# An antibody Fv at the helical face of a Bartonella ribbon-helix-helix protein

The binder covered a largely hydrophobic helical surface on a ribbon-helix-helix domain-containing protein from Bartonella, bordered by the N-terminal segment and a basic patch near the C-terminus.

Target sequence: MHENNPIDWKKAVPRKISVRIGGHTTSVSLEQPFLDILKAIARKKGQSLAFIITDFDSKRPQKASLSASLRVYALQYVLTQRL

Starting Fv: VH: QVQLVQSGAEVKKPGSSVKVSCKASGGTSEFSLFSWVRQAPGQGLEWMGWIVFEGDLKNYAQKFQGRVIITADESSNTAYMELNSLKSEDTAVYYCAKLDILLYLLLKGNPNPDSEIWGQGTMVTVSS VL: DIVLTQTPLSLPVSLGDQASISCRSSQSSVDEEGNTYLHWYLQKPGQSPKLLIYKVSNRFSGVPDRFSGSGSGTDFTLKISRVEAEDLGVYFCSQTQKGARTTFGAGTKLELK

Backbone model:
């Protein structure tokens, strides 16, 4: 068996990040691949990661957690742009 | 190891429907993309559509839009493909395939045996 | 959707021959990072398809060096430097585009003369 693409399992673990929104600290927990996608979206829009998360939080449906909603957002981007 | 086990062979009459199941065992990724691909005898592969359990995201091939319904049951880790208004040209082996999207992204879009697997196929015969 | 045209549809060979299979795409599809999701699968009788080459030229795990892929734009090629009995079967190219929409070529049957 030839292992051409070893998995970096440490990046599969959710990482907490904190984002400040007008004096409030919002915490999200995301795996590195999703963070990287959100950063790519931010770069494409000419905006910071914090702005993208803040803007998304203000617009998302109230029933979904911010972290879960951001993962779905990143996933939809991948499916429309890269897969 | 993750395996995909599909439901058994079916014989159907024209005008009826078929629902094929695809159960993933041994896997734990909630970001799985399940694709359905069919192959008529002696013919090539046709992609039919996919579903992702997370967010209930779906997409269908244009050819099958309106006739195919792809669904999922997260509690049983099973994807389903239902094809309606069957015709003789729908006689085919129906495959499911699973992509672990988190692993796929960790691998920078470079698959390995843990990120992409195929079911054994389900023969559906449509005859009068 | 993208249409993939494979040639030839049947490729008779003797063991040890070099084999070459062409896949032509109706349109180019490249992501933001420059990746082309053009893949090659081998299907042996009674089996599901198995991934052989991904993203034009990369060998999947366990695939021998005698397999190579090349191409760019709309023209892609799979080569087998020395055909072995285990290589016989049907080869498909596939391409994935926006929306994770996948198209397959019609297949090339690699068979003994």
């Amino acid at each position: 068996m030839h292992e051409n693409n070893p998995i970096d399992w440490k990046k599969a673990v959710p990482r907490k990040i904190s984002v400040r929104i007008g004096g409030h600290t919002t915490s999200v927990s995301l795996e590195q691949p999703f963070l990287d996608i959100l950063k790519a979206i931010a770069r494409k829009k000419g905006q910071s990661l914090a702005f993208i998360i803040t803007d998304f939080d203000s617009k998302r449906p109230q029933k979904a957690s911010l972290s879960a909603s951001l993962r779905v957002y990143a996933l939809q981007y991948v499916l429309t742009q890269r897969l | 190891q993750v395996q995909l086990v599909q439901s058994g062979a079916e014989v159907k009459k024209p005008g009826s429907s078929v629902k094929v199941s695809c159960k993933a065992s041994g896997g734990t990724s909630e970001f799985s993309l399940f694709s359905w691909v069919r192959q008529a005898p002696g013919q090539g592969l046709e992609w039919m559509g996919w579903i992702v359990f997370e967010g209930d995201l779906k997409n269908y091939a244009q050819k099958f839009q309106g006739r195919v319904i792809i669904t999922a049951d997260e509690s049983s880790n099973t994807a389903y493909m239902e094809l309606n208004s069957l015709k003789s040209e729908d006689t085919a082996v129906y495959y499911c395939a699973k992509l672990d999207i988190l692993l796929y992204l960790l691998l920078k879009g470079n698959p390995n045996p843990d990120s992409e697997i195929w079911g054994q196929g389900t023969m559906v015969t449509v005859s009068s | 959707d993208i249409v993939l045209t494979q040639t030839p549809l049947s490729l008779p060979v003797s063991l040890g021959d070099q084999a070459s299979i062409s896949c032509r795409s109706s349109q180019s599809s490249v992501d933001e990072e420059g990746n082309t999701y053009l893949h090659w699968y081998l299907q042996k009788p009674g089996q599901s398809p198995k991934l052989l080459i991904y993203k034009v030229s990369n060998r999947f795990s366990g695939v021998p060096d005698r397999f190579s892929g090349s191409g760019s734009g709309t023209d892609f090629t799979l080569k087998i430097s020395r055909v072995e009995a285990e290589d016989l079967g049907v080869y498909f190219c596939s391409q994935t585009q926006k929306g994770a929409r996948t198209t397959f070529g019609a297949g090339t049957k690699l068979e003994l003369k």

All structures and outcomes below were computed, with the modelled interface as the basis for comparison, and none was measured. Heavy-chain (HC) and light-chain (LC) residues are numbered sequentially along each chain; residues without either prefix belong to the target. Each trial was built on, and compared with, the working design, the best one so far.

## The basic patch and the interface rim

Trial 1 combined HC Glu30Arg/Leu99Phe/Leu107Asn with LC Glu32Asp. HC Glu30 had no stable contact, HC Leu99 touched Leu83, HC Leu107 touched Asn5 and Ile7, and LC Glu32 formed salt bridges with Lys44 and Arg82 and a hydrogen bond to Tyr77. The set was predicted to be helpful and became the working design. HC Phe99 stayed on Leu83, HC Asn107 kept only Ile7, and LC Asp32 retained both salt bridges. HC Leu102 and HC Leu105 also reached Phe34, suggesting closer hydrophobic packing, though no single mutation could be credited.

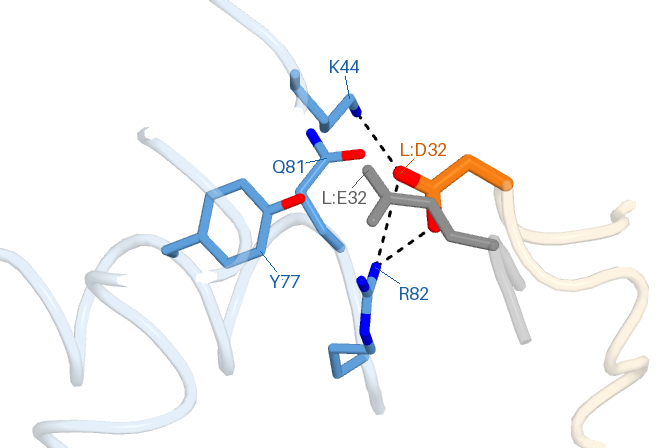
LC Glu32Asp with Lys44, Tyr77, Gln81 and Arg82, showing the old side chain in gray, the new in orange and target residues in blue. These views use one predicted model apiece and draw its polar contacts as dashes; a bond that most other predictions lack is treated as absent in the text.

Trial 2 paired HC Asn107Tyr, at the Ile7 contact, with LC Asp32Asn, at the salt bridges to Lys44 and Arg82. The pair was predicted to be harmful. HC Tyr107 still touched Ile7, but neutral LC Asn32 only grazed Lys44, making the lost charge pairing the likelier cause.

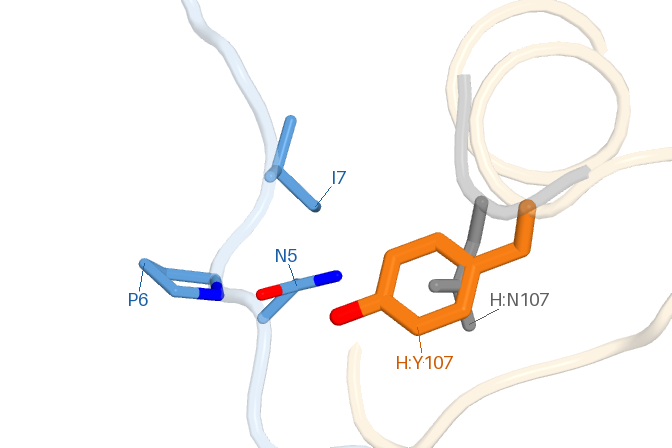
HC Asn107Tyr with Asn5, Pro6 and Ile7.

Trial 3 introduced HC Gly55Ser and LC Glu33Tyr/Lys98Arg/Gly99Pro. HC Gly55 grazed Val72, LC Glu33 formed a salt bridge with Arg82, LC Lys98 brushed Leu79 through Gln81, and LC Gly99 shared a backbone hydrogen bond with Leu79. The prediction was that these were harmful. HC Ser55 settled against Val72 and LC Arg98 against Thr80 through Arg82, but the salt bridge and backbone bond disappeared, losses that may have outweighed the new packing.

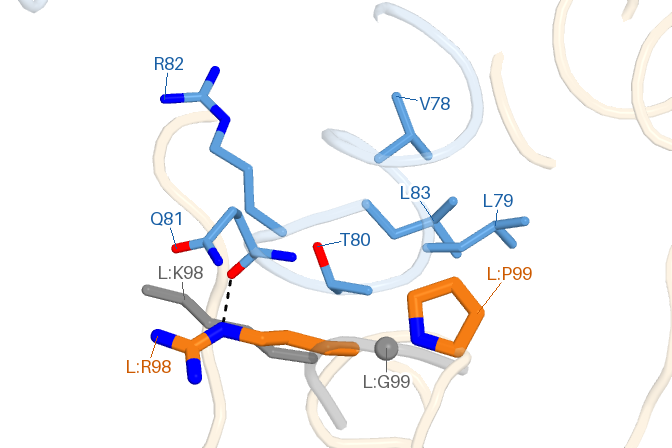
LC Lys98Arg/Gly99Pro with Val78 through Leu83, the old binder laid onto the new pose.

Trial 4 tested HC Thr28Ser alone, at a CDR-H1 position with no stable target contact. It was predicted to be helpful and was kept. Serine made no stable contact either, leaving the gain unexplained.

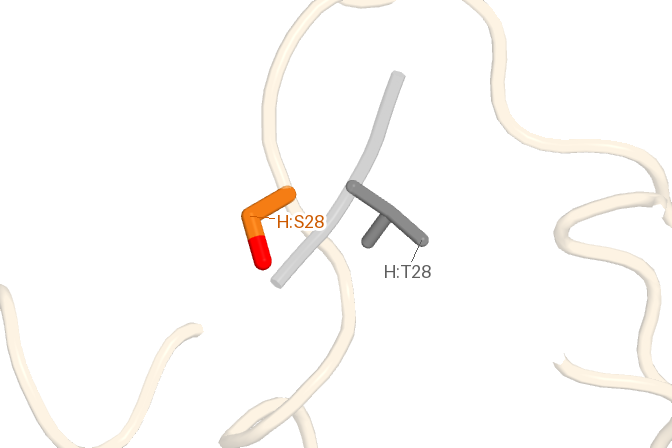
HC Thr28Ser, with no target residue near enough to be drawn.

## The hydrophobic helical face

Trial 5 made HC Val52Thr/Ile101Leu/Tyr104Leu and LC Thr96His. HC Val52 rested on Leu79 and HC Ile101 on Leu75; HC Tyr104 and LC Thr96 both touched Leu83 and hydrogen-bonded to the backbone of Arg82 and Leu83, respectively. The combination was predicted to be very harmful. No reliable binding arrangement emerged, so the damage could not be traced to any one position.

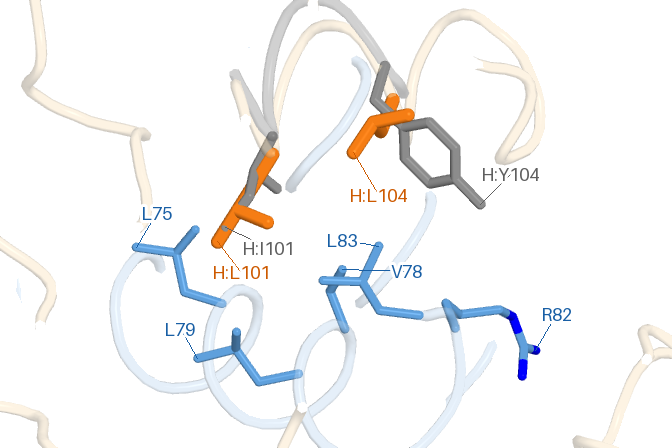
HC Ile101Leu/Tyr104Leu with Leu75, Val78, Leu79, Arg82 and Leu83, the variant laid onto the earlier pose.

Trial 6 restored three starting residues and changed a fourth, through HC Ser28Thr/Arg30Glu/Phe99Leu/Pro113Gln. HC Ser28 and HC Pro113 lacked stable contacts, HC Arg30 lay near the like-charged Arg71, and HC Phe99 touched Leu83. A harmful effect was predicted, despite removal of the like-charge pairing. HC Leu99 scarcely reached Leu83, and the other three made no stable contact. Weaker packing may have contributed, as may the reversal of trial 4.

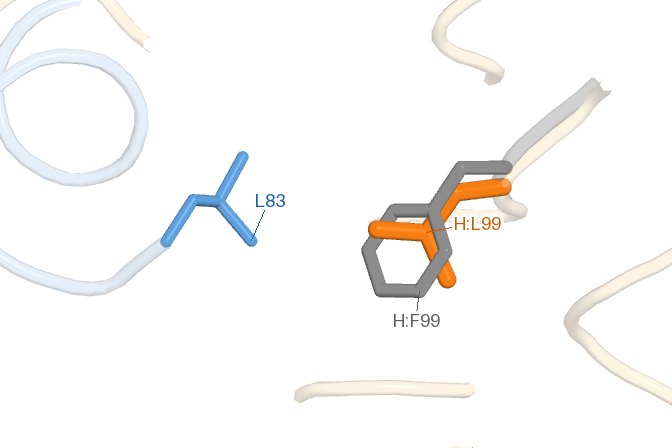
HC Phe99Leu with Leu83.

Trial 7 shortened two side chains with HC Glu54Asp/Leu102Ala; the glutamate lay against Leu75 and the leucine against Pro33 and Phe34. This was predicted to be strongly harmful. HC Asp54 kept its contact, whereas HC Ala102 merely brushed Pro33, which pointed to lost hydrophobic coverage as the probable cost.

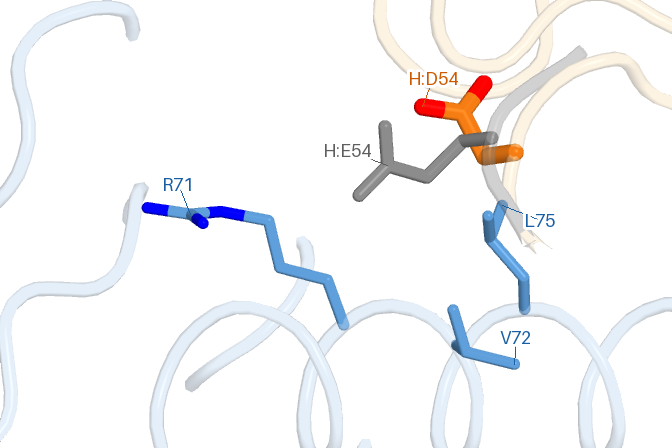
HC Glu54Asp with Arg71, Val72 and Leu75.

Trial 8 comprised HC Arg30Gln/Leu33Asp/Glu54Gln and LC Ser61Asp. HC Arg30 was near Arg71, HC Leu33 grazed Leu79 and Leu83, HC Glu54 touched Leu75, and LC Ser61 hydrogen-bonded to His2. Together they were predicted to be very harmful. The Fv adopted a different pose, with HC Asp33 paired to Lys44 and HC Gln54 on Thr80. Placing a charge beside two target leucines may have disfavored the original arrangement.

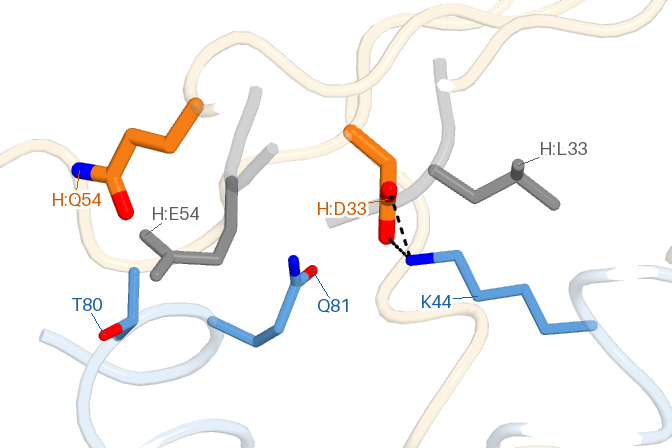
HC Glu54Gln/Leu33Asp with Lys44, Thr80 and Gln81, the old binder laid onto the new pose.

In trial 9, HC Phe31Leu/Val52Thr/Phe99Trp/Asn107Tyr replaced residues touching, respectively, Phe34 and Arg71, Leu79, Leu83, and Ile7. The predicted effect was severely harmful, and the complex could not be modelled with confidence. Trial 5 also contained HC Val52Thr, so a hydroxyl against Leu79 was a plausible liability, although it was never tested alone.

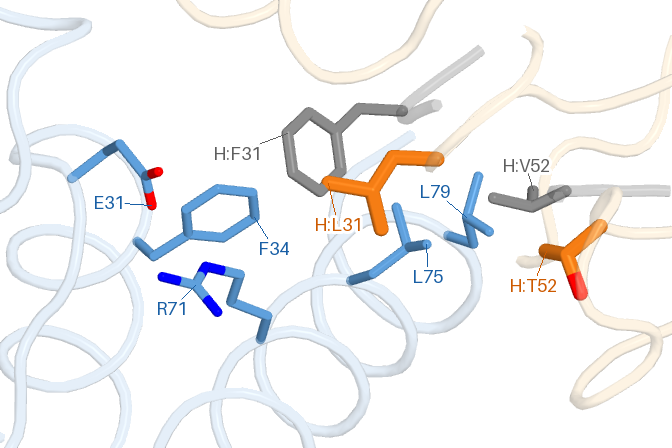
HC Phe31Leu/Val52Thr with Glu31, Phe34, Arg71, Leu75 and Leu79.

Trial 10 made the single mutation HC Leu57Tyr, where leucine spanned Val72 and Gln76. It was predicted to be harmful. Tyrosine kept Val72 but lost Gln76, suggesting that a flat ring fitted this helical surface less well than a branched aliphatic chain.

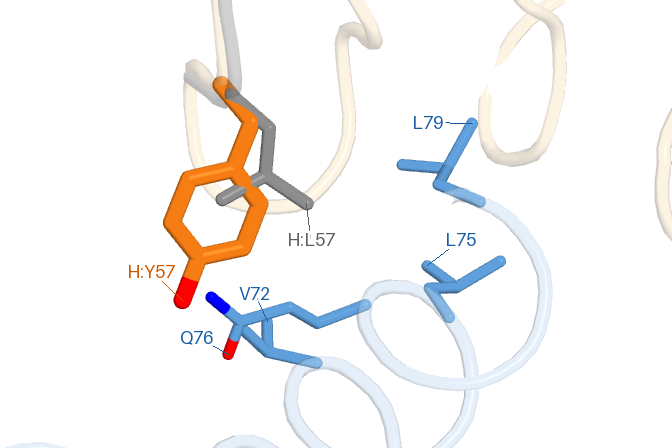
HC Leu57Tyr with Val72, Leu75, Gln76 and Leu79.

## The target's C-terminus

Trial 11 joined HC Asp56Asn/Asn112Thr/Pro113Glu to LC Tyr37Glu. Of the HC residues, only HC Asn112 even grazed the target, at Ile7. LC Tyr37 touched Arg82 and Leu83 and hydrogen-bonded to the Arg82 backbone. The set was predicted to be helpful, and all four were carried forward. LC Glu37 touched only Leu83, but LC Asp31 now met Arg82, and LC Asp32 gained packing on Tyr77 and a backbone hydrogen bond with Gln81. Removing the ring may have let CDR-L1 settle closer.

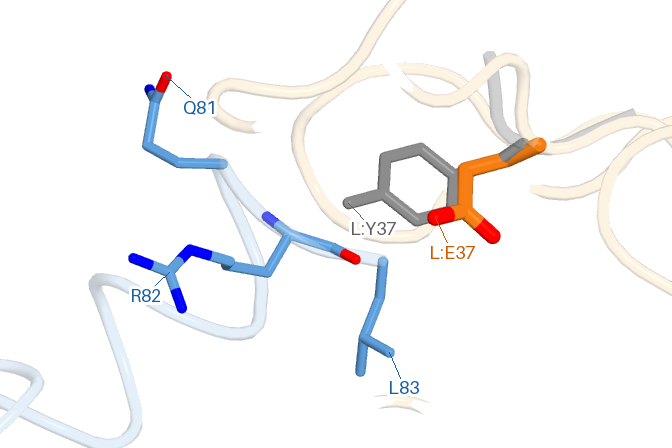
LC Tyr37Glu with Gln81, Arg82 and Leu83.

Trial 12 altered two residues touching Leu83, through HC Phe99Tyr and LC Glu37Tyr. The pair was predicted to be harmful. LC Tyr37 recovered its former contacts while the recent gains of LC Asp31 and LC Asp32 vanished, supporting the idea that the ring hindered them. HC Tyr99 also lost Leu83, perhaps because its hydroxyl suited that nonpolar contact poorly.

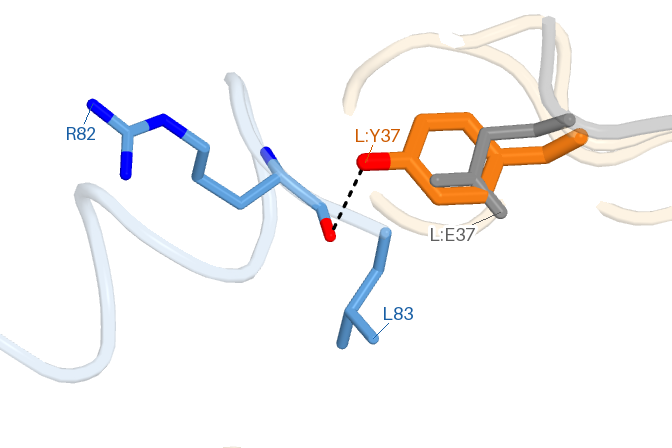
LC Glu37Tyr with Arg82 and Leu83.

Trial 13 tested LC Asp32Trp alone. The aspartate lay against Tyr77, Gln81 and Arg82, with a hydrogen bond to the first, a backbone bond to the second and a salt bridge to the third. Its replacement was predicted to be highly harmful. Tryptophan packed against Ile37, Tyr77 and Val78 without those polar bonds, and HC Val52, HC Phe99 and HC Tyr104 lost their hold on Leu79 or Leu83. Hydrophobic bulk apparently could not substitute for a compact acid.

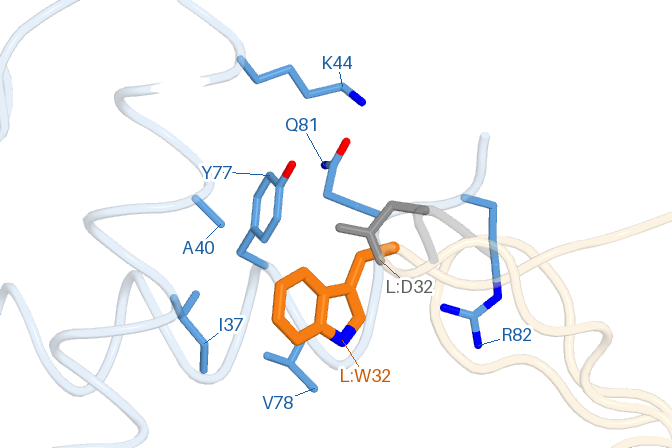
LC Asp32Trp with Ile37, Ala40, Lys44, Tyr77, Val78, Gln81 and Arg82.

Trial 14 introduced LC Glu37Thr/Thr96Trp. The glutamate touched Leu83, and the threonine hydrogen-bonded to its backbone. Predicted to be helpful, this pair entered the working design. LC Thr37 kept the Leu83 contact, while LC Trp96 covered Leu79 and Leu83 and hydrogen-bonded to the Leu79 backbone. The indole's combination of nonpolar surface and a donor may have outweighed the backbone bonds to Leu79 lost by LC Gly99 and LC Ala100.

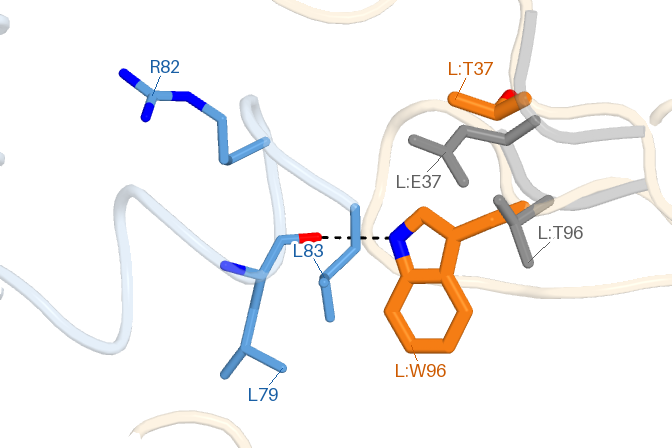
LC Thr96Trp/Glu37Thr with Leu79, Arg82 and Leu83.

## The N-terminal segment and neighboring helices

Trial 15 combined HC Phe31Trp/Leu57Val/Leu103Ala with LC Asp32Asn. HC Phe31 touched Phe34 and Arg71, HC Leu57 touched Val72 and Gln76, HC Leu103 touched Ile7 and Trp9, and LC Asp32 held Tyr77, Gln81 and Arg82. The set was predicted to be very harmful. HC Trp31 kept both partners, but HC Val57 lost Val72, HC Ala103 only skimmed Ile7, and LC Asn32 lost the polar network. Reduced packing and the missing charge probably both contributed.

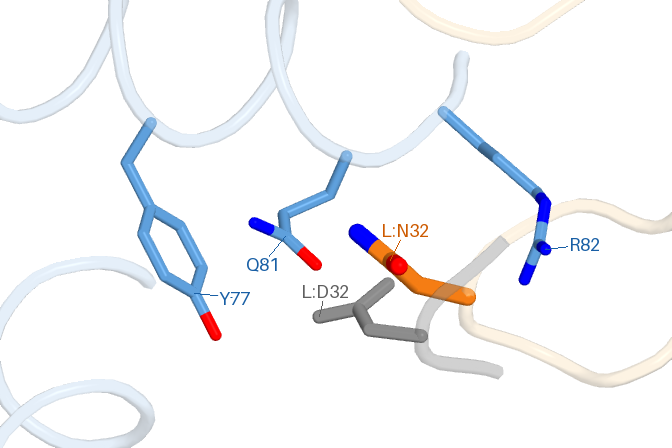
LC Asp32Asn with Tyr77, Gln81 and Arg82.

Trial 16 made HC Leu102Glu/Leu103Ile, changing the leucines on Pro33 and Phe34 and on Ile7 and Trp9, respectively. A strongly harmful effect was predicted. The pose shifted, leaving HC Glu102 on Pro33 alone and HC Ile103 on Pro6, and a new salt bridge from HC Arg30 to Glu31 did not compensate. Charge and altered branching probably fitted these hydrophobic sites poorly.

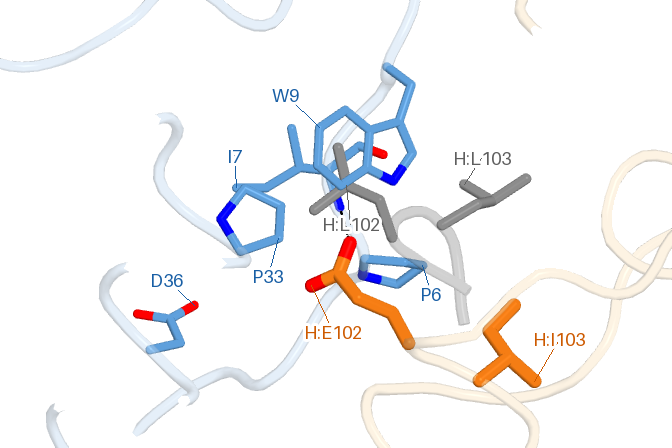
HC Leu102Glu/Leu103Ile with Pro6, Ile7, Trp9, Pro33 and Asp36, the old binder laid onto the new pose.

## The whole interface

The best design came from trial 14. It had a confidently modelled interface and was predicted to be far better than the start, carrying HC Thr28Ser/Glu30Arg/Asp56Asn/Leu99Phe/Leu107Asn/Asn112Thr/Pro113Glu and LC Glu32Asp/Tyr37Thr/Thr96Trp.

Final Fv: VH: QVQLVQSGAEVKKPGSSVKVSCKASGGSSRFSLFSWVRQAPGQGLEWMGWIVFEGNLKNYAQKFQGRVIITADESSNTAYMELNSLKSEDTAVYYCAKFDILLYLLNKGNPTEDSEIWGQGTMVTVSS VL: DIVLTQTPLSLPVSLGDQASISCRSSQSSVDDEGNTTLHWYLQKPGQSPKLLIYKVSNRFSGVPDRFSGSGSGTDFTLKISRVEAEDLGVYFCSQWQKGARTTFGAGTKLELK

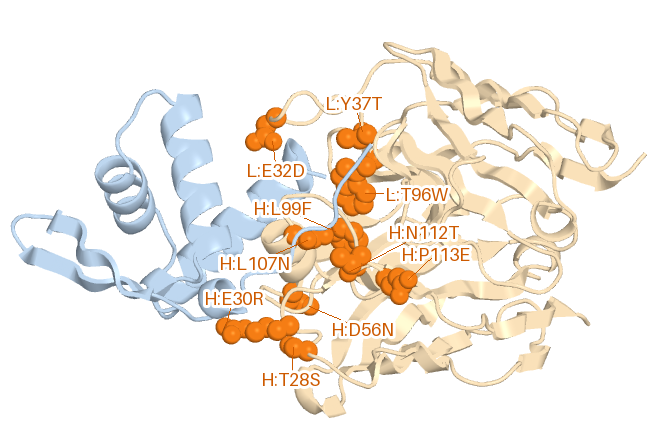
The final complex, with the target pale blue, the binder pale orange and side chains differing from the start as orange spheres.

The predictions favored broad hydrophobic coverage of the target. HC Leu102, HC Leu103, HC Leu105 and HC Leu106 spanned Ile7, Trp9, Pro33, Phe34, Ile37 and Val78, with HC Phe31 also on Phe34, HC Ile101 on Leu75 and HC Leu57 on Val72. Leu79 and Leu83 were best served by nonpolar and aromatic partners: HC Trp50, HC Val52, HC Phe99, HC Tyr104 and LC Trp96. Around Arg82, the models favored the acids LC Asp32 and LC Glu33, with something smaller than tyrosine at LC 37.

They disfavored neutral or bulky replacements for LC Asp32, tyrosine at HC 57, shortening the CDR-H3 leucines, and adding polar groups against the hydrophobic face. Because most mutations were tested in groups, the firmest of these predicted preferences were leucine over tyrosine at HC 57 and aspartate over tryptophan at LC 32.